# Side-chain chemistry of a nanobody against a MoaD family protein

The site on this MoaD family protein from a Candidatus Helarchaeota archaeon posed a mixed chemical problem. Hydrophobic side chains lay beside acidic ones and exposed backbone, so a binder had to cover greasy surface while satisfying the polar groups around it. All structures and outcomes here were computed, and none was measured in an assay.

Target sequence: MSKVKFLFFSSLQDLTQSNTIEININGTVKDALDLIFELYGDPLKNRVFDQNSGKIKRYIIVAVNRKDIRHLNGLDTNLNEGDEISLLPAAAGG

Starting nanobody: QVQLVESGGGLVQAGGSLRLSCAASGFKISNNVMRWYRQAPGKEREWVAAILKRSVDTYYADSVKGRFTISRDNAKNTVYLQMNSLKPEDTAVYYCNVEIRISPHDEYDYWGQGTQVTVSA

Co-folded model of the target and the binder:
Amino acid sequence: MSKVKFLFFSSLQDLTQSNTIEININGTVKDALDLIFELYGDPLKNRVFDQNSGKIKRYIIVAVNRKDIRHLNGLDTNLNEGDEISLLPAAAGG
Amino acid sequence: QVQLVESGGGLVQAGGSLRLSCAASGFKISNNVMRWYRQAPGKEREWVAAILKRSVDTYYADSVKGRFTISRDNAKNTVYLQMNSLKPEDTAVYYCNVEIRISPHDEYDYWGQGTQVTVSA
Repeated sequence: MSKVKFLFFSSLQDLTQSNTIEININGTVKDALDLIFELYGDPLKNRVFDQNSGKIKRYIIVAVNRKDIRHLNGLDTNLNEGDEISLLPAAAGG
Repeated sequence: QVQLVESGGGLVQAGGSLRLSCAASGFKISNNVMRWYRQAPGKEREWVAAILKRSVDTYYADSVKGRFTISRDNAKNTVYLQMNSLKPEDTAVYYCNVEIRISPHDEYDYWGQGTQVTVSA
């Protein structure tokens, strides 16, 4: 198990009532996202994830240590102890 | 049939404590993530706390950390919210919630009727 921190930004904080949380997880970004979707329920999941395509919605940026996961291994990006995962809405120009 | 019934709300002075209960029927709370939400007058319903399935891992909204504790009693199929050091801004209707997956594509969202907590200055 690795201790990983989520950072929530902008309107996502309304759904989590938290700026950050720490979780213990083994695995990838997908595993960590699944855990927070269980914690916060469909309001967060539906805002972040497109169930039909199986992808993160294009208006949402997911970053590990300030690097967008699209430039890493996407949802399969491995997580390590102390990693920080950021969830933030992209600018409306998307 | 799935049912959630909250109780334990009431009027309390600031600094006081209350313990809310959520009695569940029609499913086992140990198999599901259980959550508390609250809604103050004129505000949207906000997430307060959650407890993971088959676990004692708990998570809290920033505004209640250190004051509120979510727990469960699997034998009584009941979830609790211990609320200490209450503040007037904790005044709200408190709701118990569960999302239950029936099939790979079907998930149902269940809510109790709520219990009123009023914290006076």

Numbering runs sequentially along each chain, without an antibody scheme. All mutations were in the binder, and each round was built on and compared with the best design so far.

Round 1. With Y59M and E99K, predicted binding weakened sharply. Binder Tyr59 in CDR2 had packed against target Ile23 and Leu39. Glu99 in CDR3 had hydrogen-bonded to the backbone of target Asp42, despite their like charges. Lysine might seem a better neighbour for that acid, but the variant had no reliable pose to explain the loss, and it was dropped.

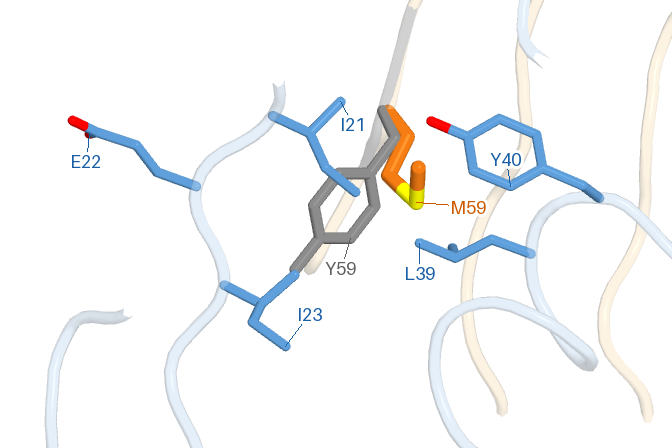
Y59M, overlaid on the earlier pose near target Ile23, Leu39 and Tyr40, with the old side chain gray, the new one orange and target residues blue. Here and below, any dashes link polar atoms that lie close in one sampled model; the text counts only contacts that most of the models share.

Round 2. In the model, V33L and Y59F made the binder far less sticky. Leu33 in CDR1 added target Leu39 to valine's contact with Glu38, and Phe59 added target Ile21. However, binder Lys53 lost its salt bridge to Glu38, which may have outweighed the extra packing. Neither mutation was kept.

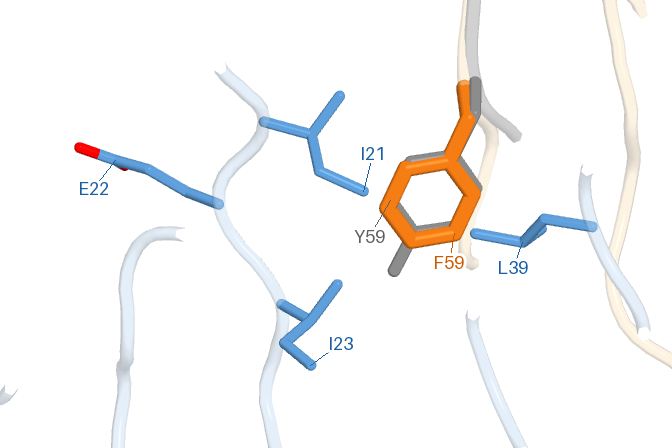
Y59F beside target Ile21, Ile23 and Leu39.

Round 3. The predicted effect of S30Y and V33T was to strengthen binding. Threonine, close to valine in shape, kept the packing on target Glu38 and added a hydrogen bond, while binder Lys53 gained packing on the same acid. Position 30 in CDR1 made no steady contact before or after. The new hydroxyl at 33 was the likelier cause, though it was not tested alone. Both mutations were carried forward.

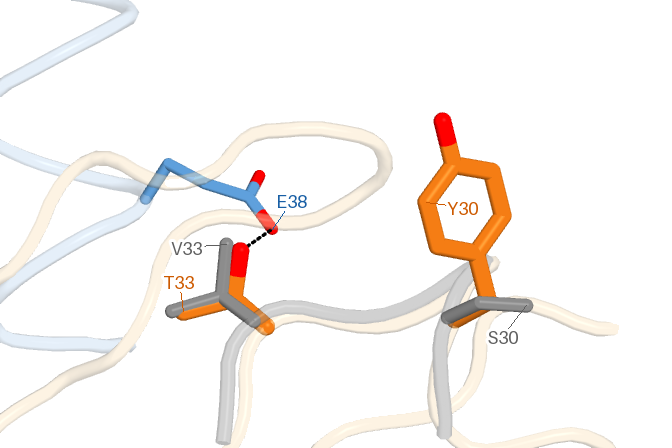
V33T and S30Y, shown with target Glu38.

Round 4. With R101W and E107N, modelled binding fell steeply. In CDR3, Arg101 had sat near target Lys45 and Glu107 near target Asp42, both like-charge pairs. The neutral replacements only grazed those residues. New contacts formed elsewhere, but binder Glu99 lost its packing and its backbone bond to Asp42, perhaps a greater cost than the repulsion removed. The pair was discarded.

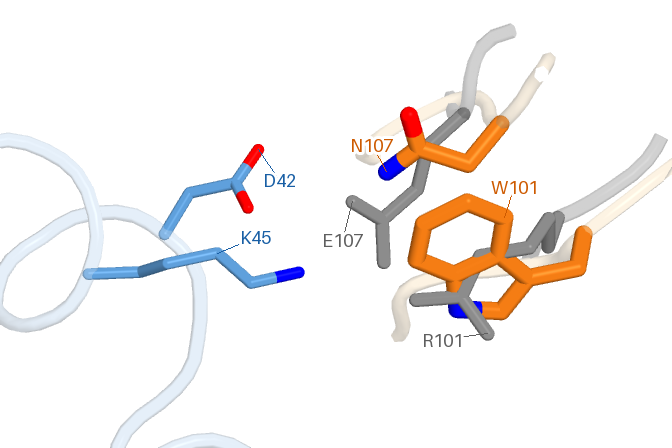
E107N and R101W near target Asp42 and Lys45.

Round 5. R35T and R101F left the binder less sticky in the prediction. Arg35 in CDR1 had hydrogen-bonded to the backbone of target Glu38 and Leu39, near the end of a helix. Threonine, probably too short for this, hardly reached Leu39, and Phe101 found no steady partner. Binder Tyr37 also lost its bond to the target Tyr40 backbone, and Leu52 its packing on target Leu35. The best design so far stood.

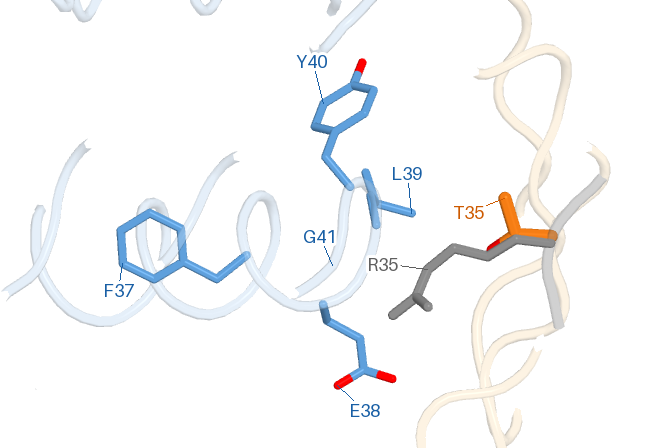
R35T beside the target stretch from Phe37 to Gly41.

Round 6. T33L and Y59R were computed to weaken binding greatly. Leucine removed the hydroxyl that had bonded to target Glu38, and arginine put a charge where tyrosine had covered target Ile21 and Leu39. Either could have been costly, but no dependable pose emerged, and both were set aside.

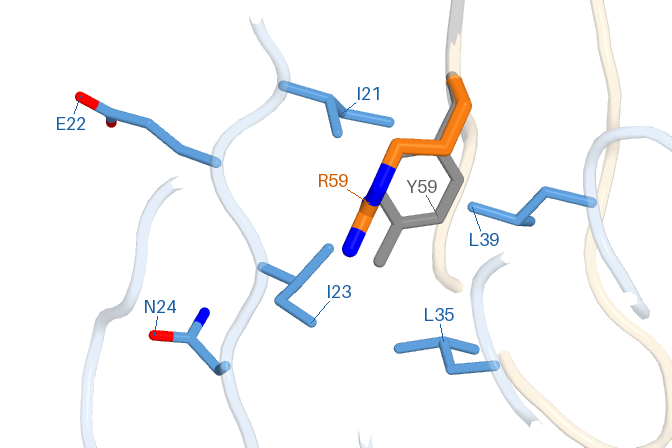
Y59R, overlaid on the earlier pose near target Ile21, Ile23 and Leu39.

Round 7. With R35K and Y59R, predicted binding dropped sharply, and the variant was rejected. Its placement was too uncertain to read contacts. Lysine preserved the charge at 35 but lacked the branched group that lets arginine bridge neighbouring carbonyls. Arg59 had also appeared in the previous round, so the loss could not be assigned to lysine.

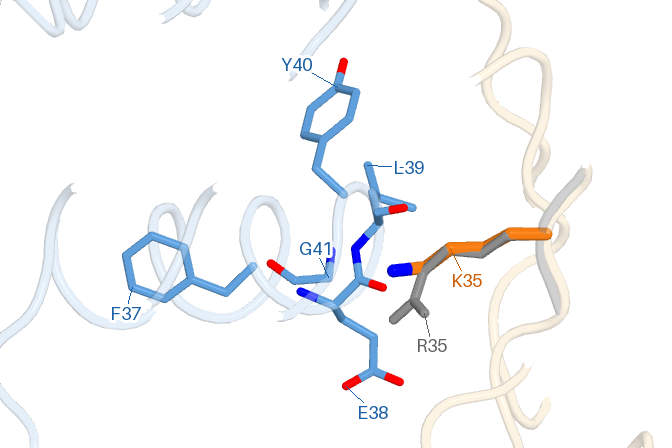
R35K, overlaid on the earlier pose beside target Glu38 and Leu39.

Round 8. R35M and L52F made the modelled binder much less sticky. Methionine could not donate arginine's hydrogen bonds, and phenylalanine enlarged a CDR2 residue that had packed on target Leu35, Glu38 and Leu39. With no trustworthy pose, their shares of the loss remained unknown. Neither was retained.

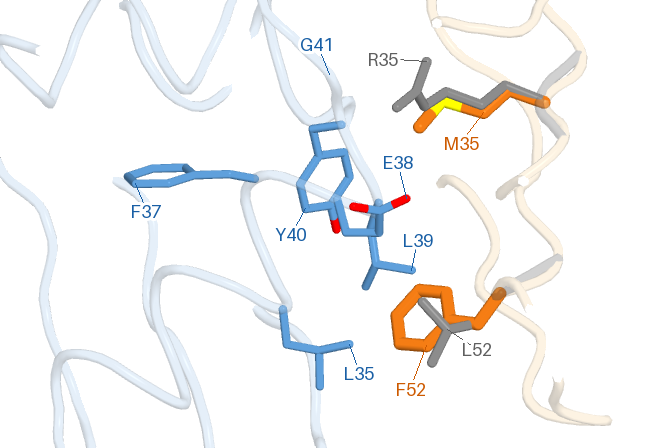
R35M and L52F with target Leu35, Glu38 and Leu39.

Round 9. The expected effect of A50I and Y59F was a large weakening of binding. Ala50 in CDR2 and Tyr59 had both touched target Leu39. Isoleucine may have crowded that spot, or the tyrosine hydroxyl may have mattered, but the model settled on no clear pose. The design stayed unchanged.

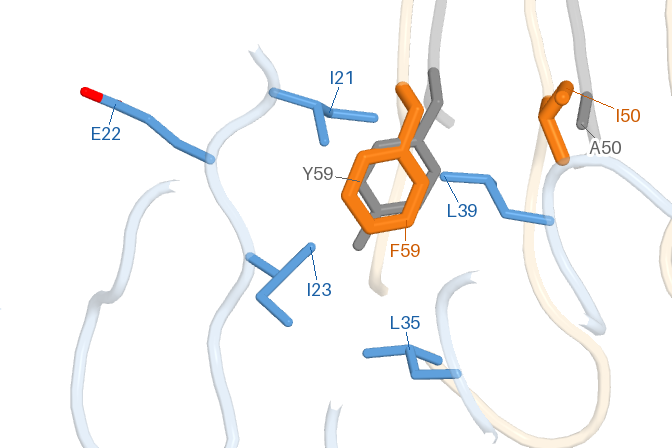
Y59F and A50I near target Ile21, Leu35 and Leu39.

Round 10. With L52Y and K53R, predicted binding held about steady. Tyr52 covered the same target residues as leucine, and Arg53 in CDR2 preserved the salt bridge to target Glu38. Binder Thr33 shifted its packing from Glu38 to Leu39, and Glu99 lost its backbone bond to target Asp42. A ring at 52 thus appeared tolerable in this pairing, but the mutations were not adopted.

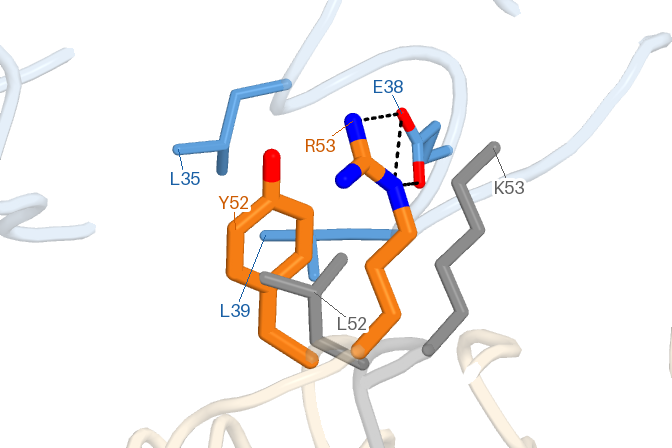
L52Y and K53R against target Leu35, Glu38 and Leu39.

Round 11. Y59A and E99Q rendered the binder less sticky in the model. Ala59 still touched target Leu39 but no longer reached Ile21. Gln99 removed a like-charge pair and hydrogen-bonded to target Asp42, yet lost glutamate's backbone bond and its packing on Gly41 and Asp42. Reduced contact at either position could have explained the decline, and both mutations were dropped.

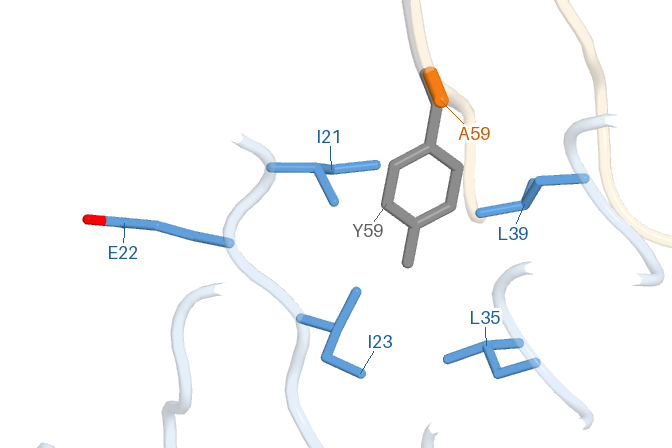
Y59A near target Ile21, Ile23 and Leu39.

Round 12. S103P and E107K were predicted to strengthen binding. Lys107 turned the repulsion with target Asp42 into a salt bridge, although it lay near target Lys45. Position 103 in CDR3 had no steady contact in either form. Charge reversal was the natural explanation, but proline might also have helped by stiffening the loop. Both joined the best design so far.

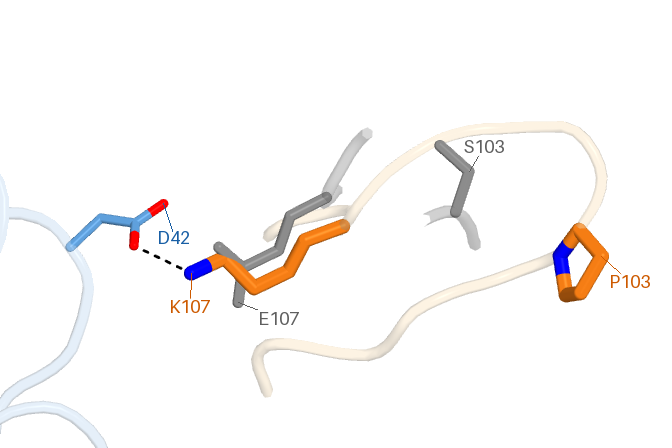
E107K and S103P, shown with target Asp42.

Round 13. With A50F and K53N, computed binding weakened greatly. Where alanine had only brushed target Leu39, Phe50 packed on Ile21, Leu39 and Tyr40. However, binder Tyr37 and Trp47 lost their bonds to the target backbone, suggesting that the ring displaced the framework. Asn53 also traded the salt bridge with target Glu38 for a hydrogen bond. Neither mutation survived.

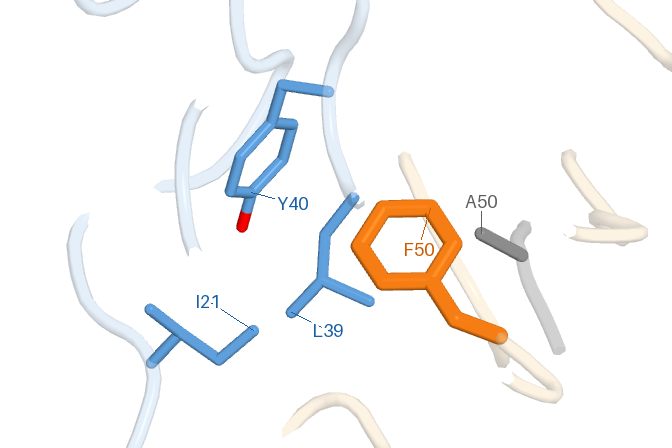
A50F against target Ile21, Leu39 and Tyr40.

Round 14. R35H and E99D made the binder far less sticky in the prediction. His35 packed on target Leu39 and bonded to its backbone, but missed that of Glu38. Asp99 kept the repulsion with target Asp42 while losing the packing and hydrogen bond. Both side chains probably lacked reach, and the pair was rejected.

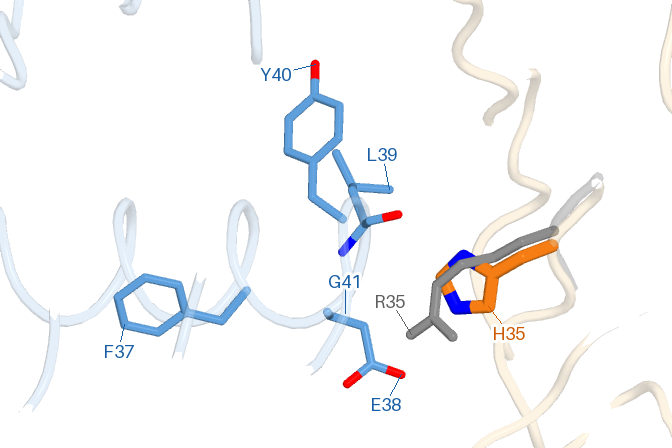
R35H beside target Glu38, Leu39 and Tyr40.

Round 15. The modelled effect of T33K and L52F was to weaken binding severely. Lysine offered a charge complementary to target Glu38, but may have been too long for threonine's place. Phe52 again replaced the leucine lying on target Leu35 and Leu39, though tyrosine's earlier tolerance argued against bulk alone as the cause. No credible pose settled the matter, and neither was kept.

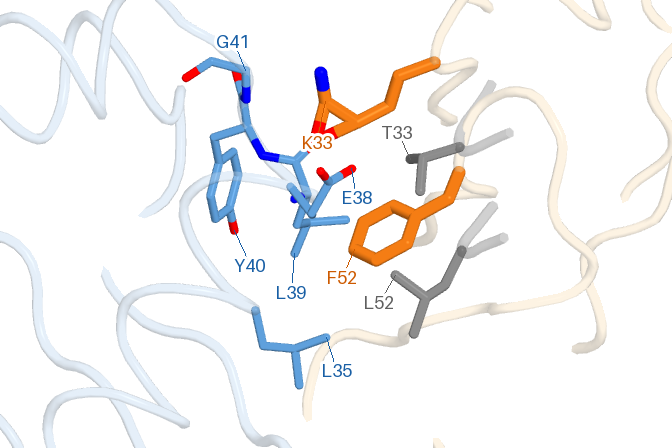
L52F and T33K near target Leu35, Glu38 and Leu39.

Round 16. With R35P and Y59D, predicted binding fell sharply. Proline removed arginine's hydrogen-bond donors and could have distorted the binder backbone, while aspartate replaced a ring on target Leu39 with a charge. The pose was too uncertain to check either idea, and the variant was discarded.

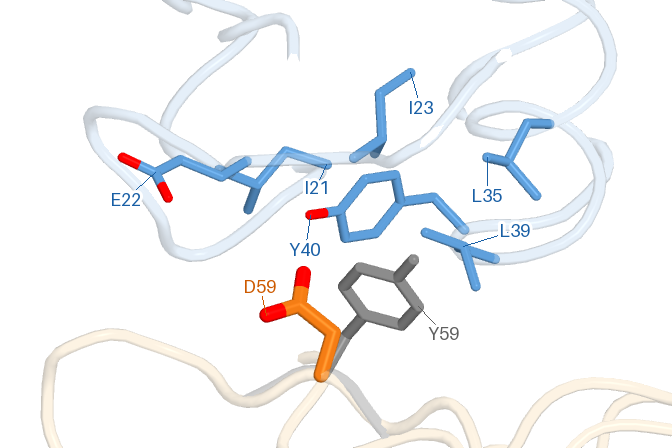
Y59D, overlaid on the earlier pose near target Ile21, Leu35 and Leu39.

The best design overall came from round 12 and carried S30Y, V33T, S103P and E107K. It had a confidently modelled interface and was predicted to bind far better than the start.

Final sequence: QVQLVESGGGLVQAGGSLRLSCAASGFKIYNNTMRWYRQAPGKEREWVAAILKRSVDTYYADSVKGRFTISRDNAKNTVYLQMNSLKPEDTAVYYCNVEIRIPPHDKYDYWGQGTQVTVSA

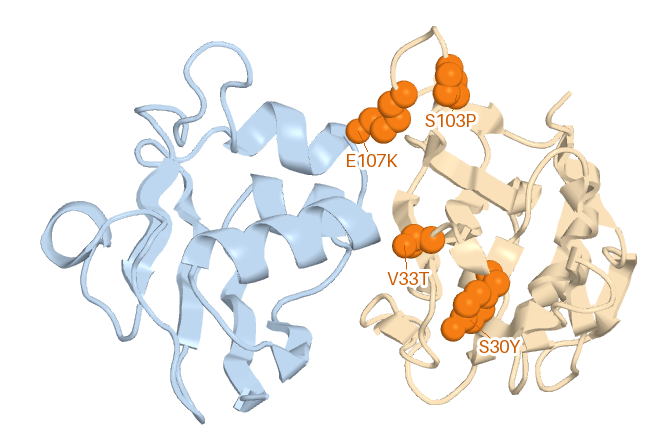
The final complex, with the target pale blue, the binder pale orange and side chains that differ from the start as orange spheres.

The predictions favored matching each of the target's acids with suitable partners: a small hydroxyl at binder 33 and a positive side chain at 53 for Glu38, and lysine at 107 for Asp42. They favored binder Leu52 and Tyr59 over target Leu39, with tyrosine also tolerated at 52. The target backbone from Glu38 to Tyr40 was best served by binder Arg35, Tyr37 and Trp47. Binder Glu46, Trp47, Ala61 and Asp62, never varied, held the target loop from Gln17 to Asn19.

The predictions disfavored bulk at binder 50, longer side chains at 33, and every replacement tried for Arg35, Tyr59 or Glu99, even though Glu99 sat beside a like charge. Because mutations always came in pairs, these remained inferences about individual positions. Overall, the modelled site favored well-placed polar partners over added hydrophobic contact that came at the expense of backbone hydrogen bonds or a salt bridge.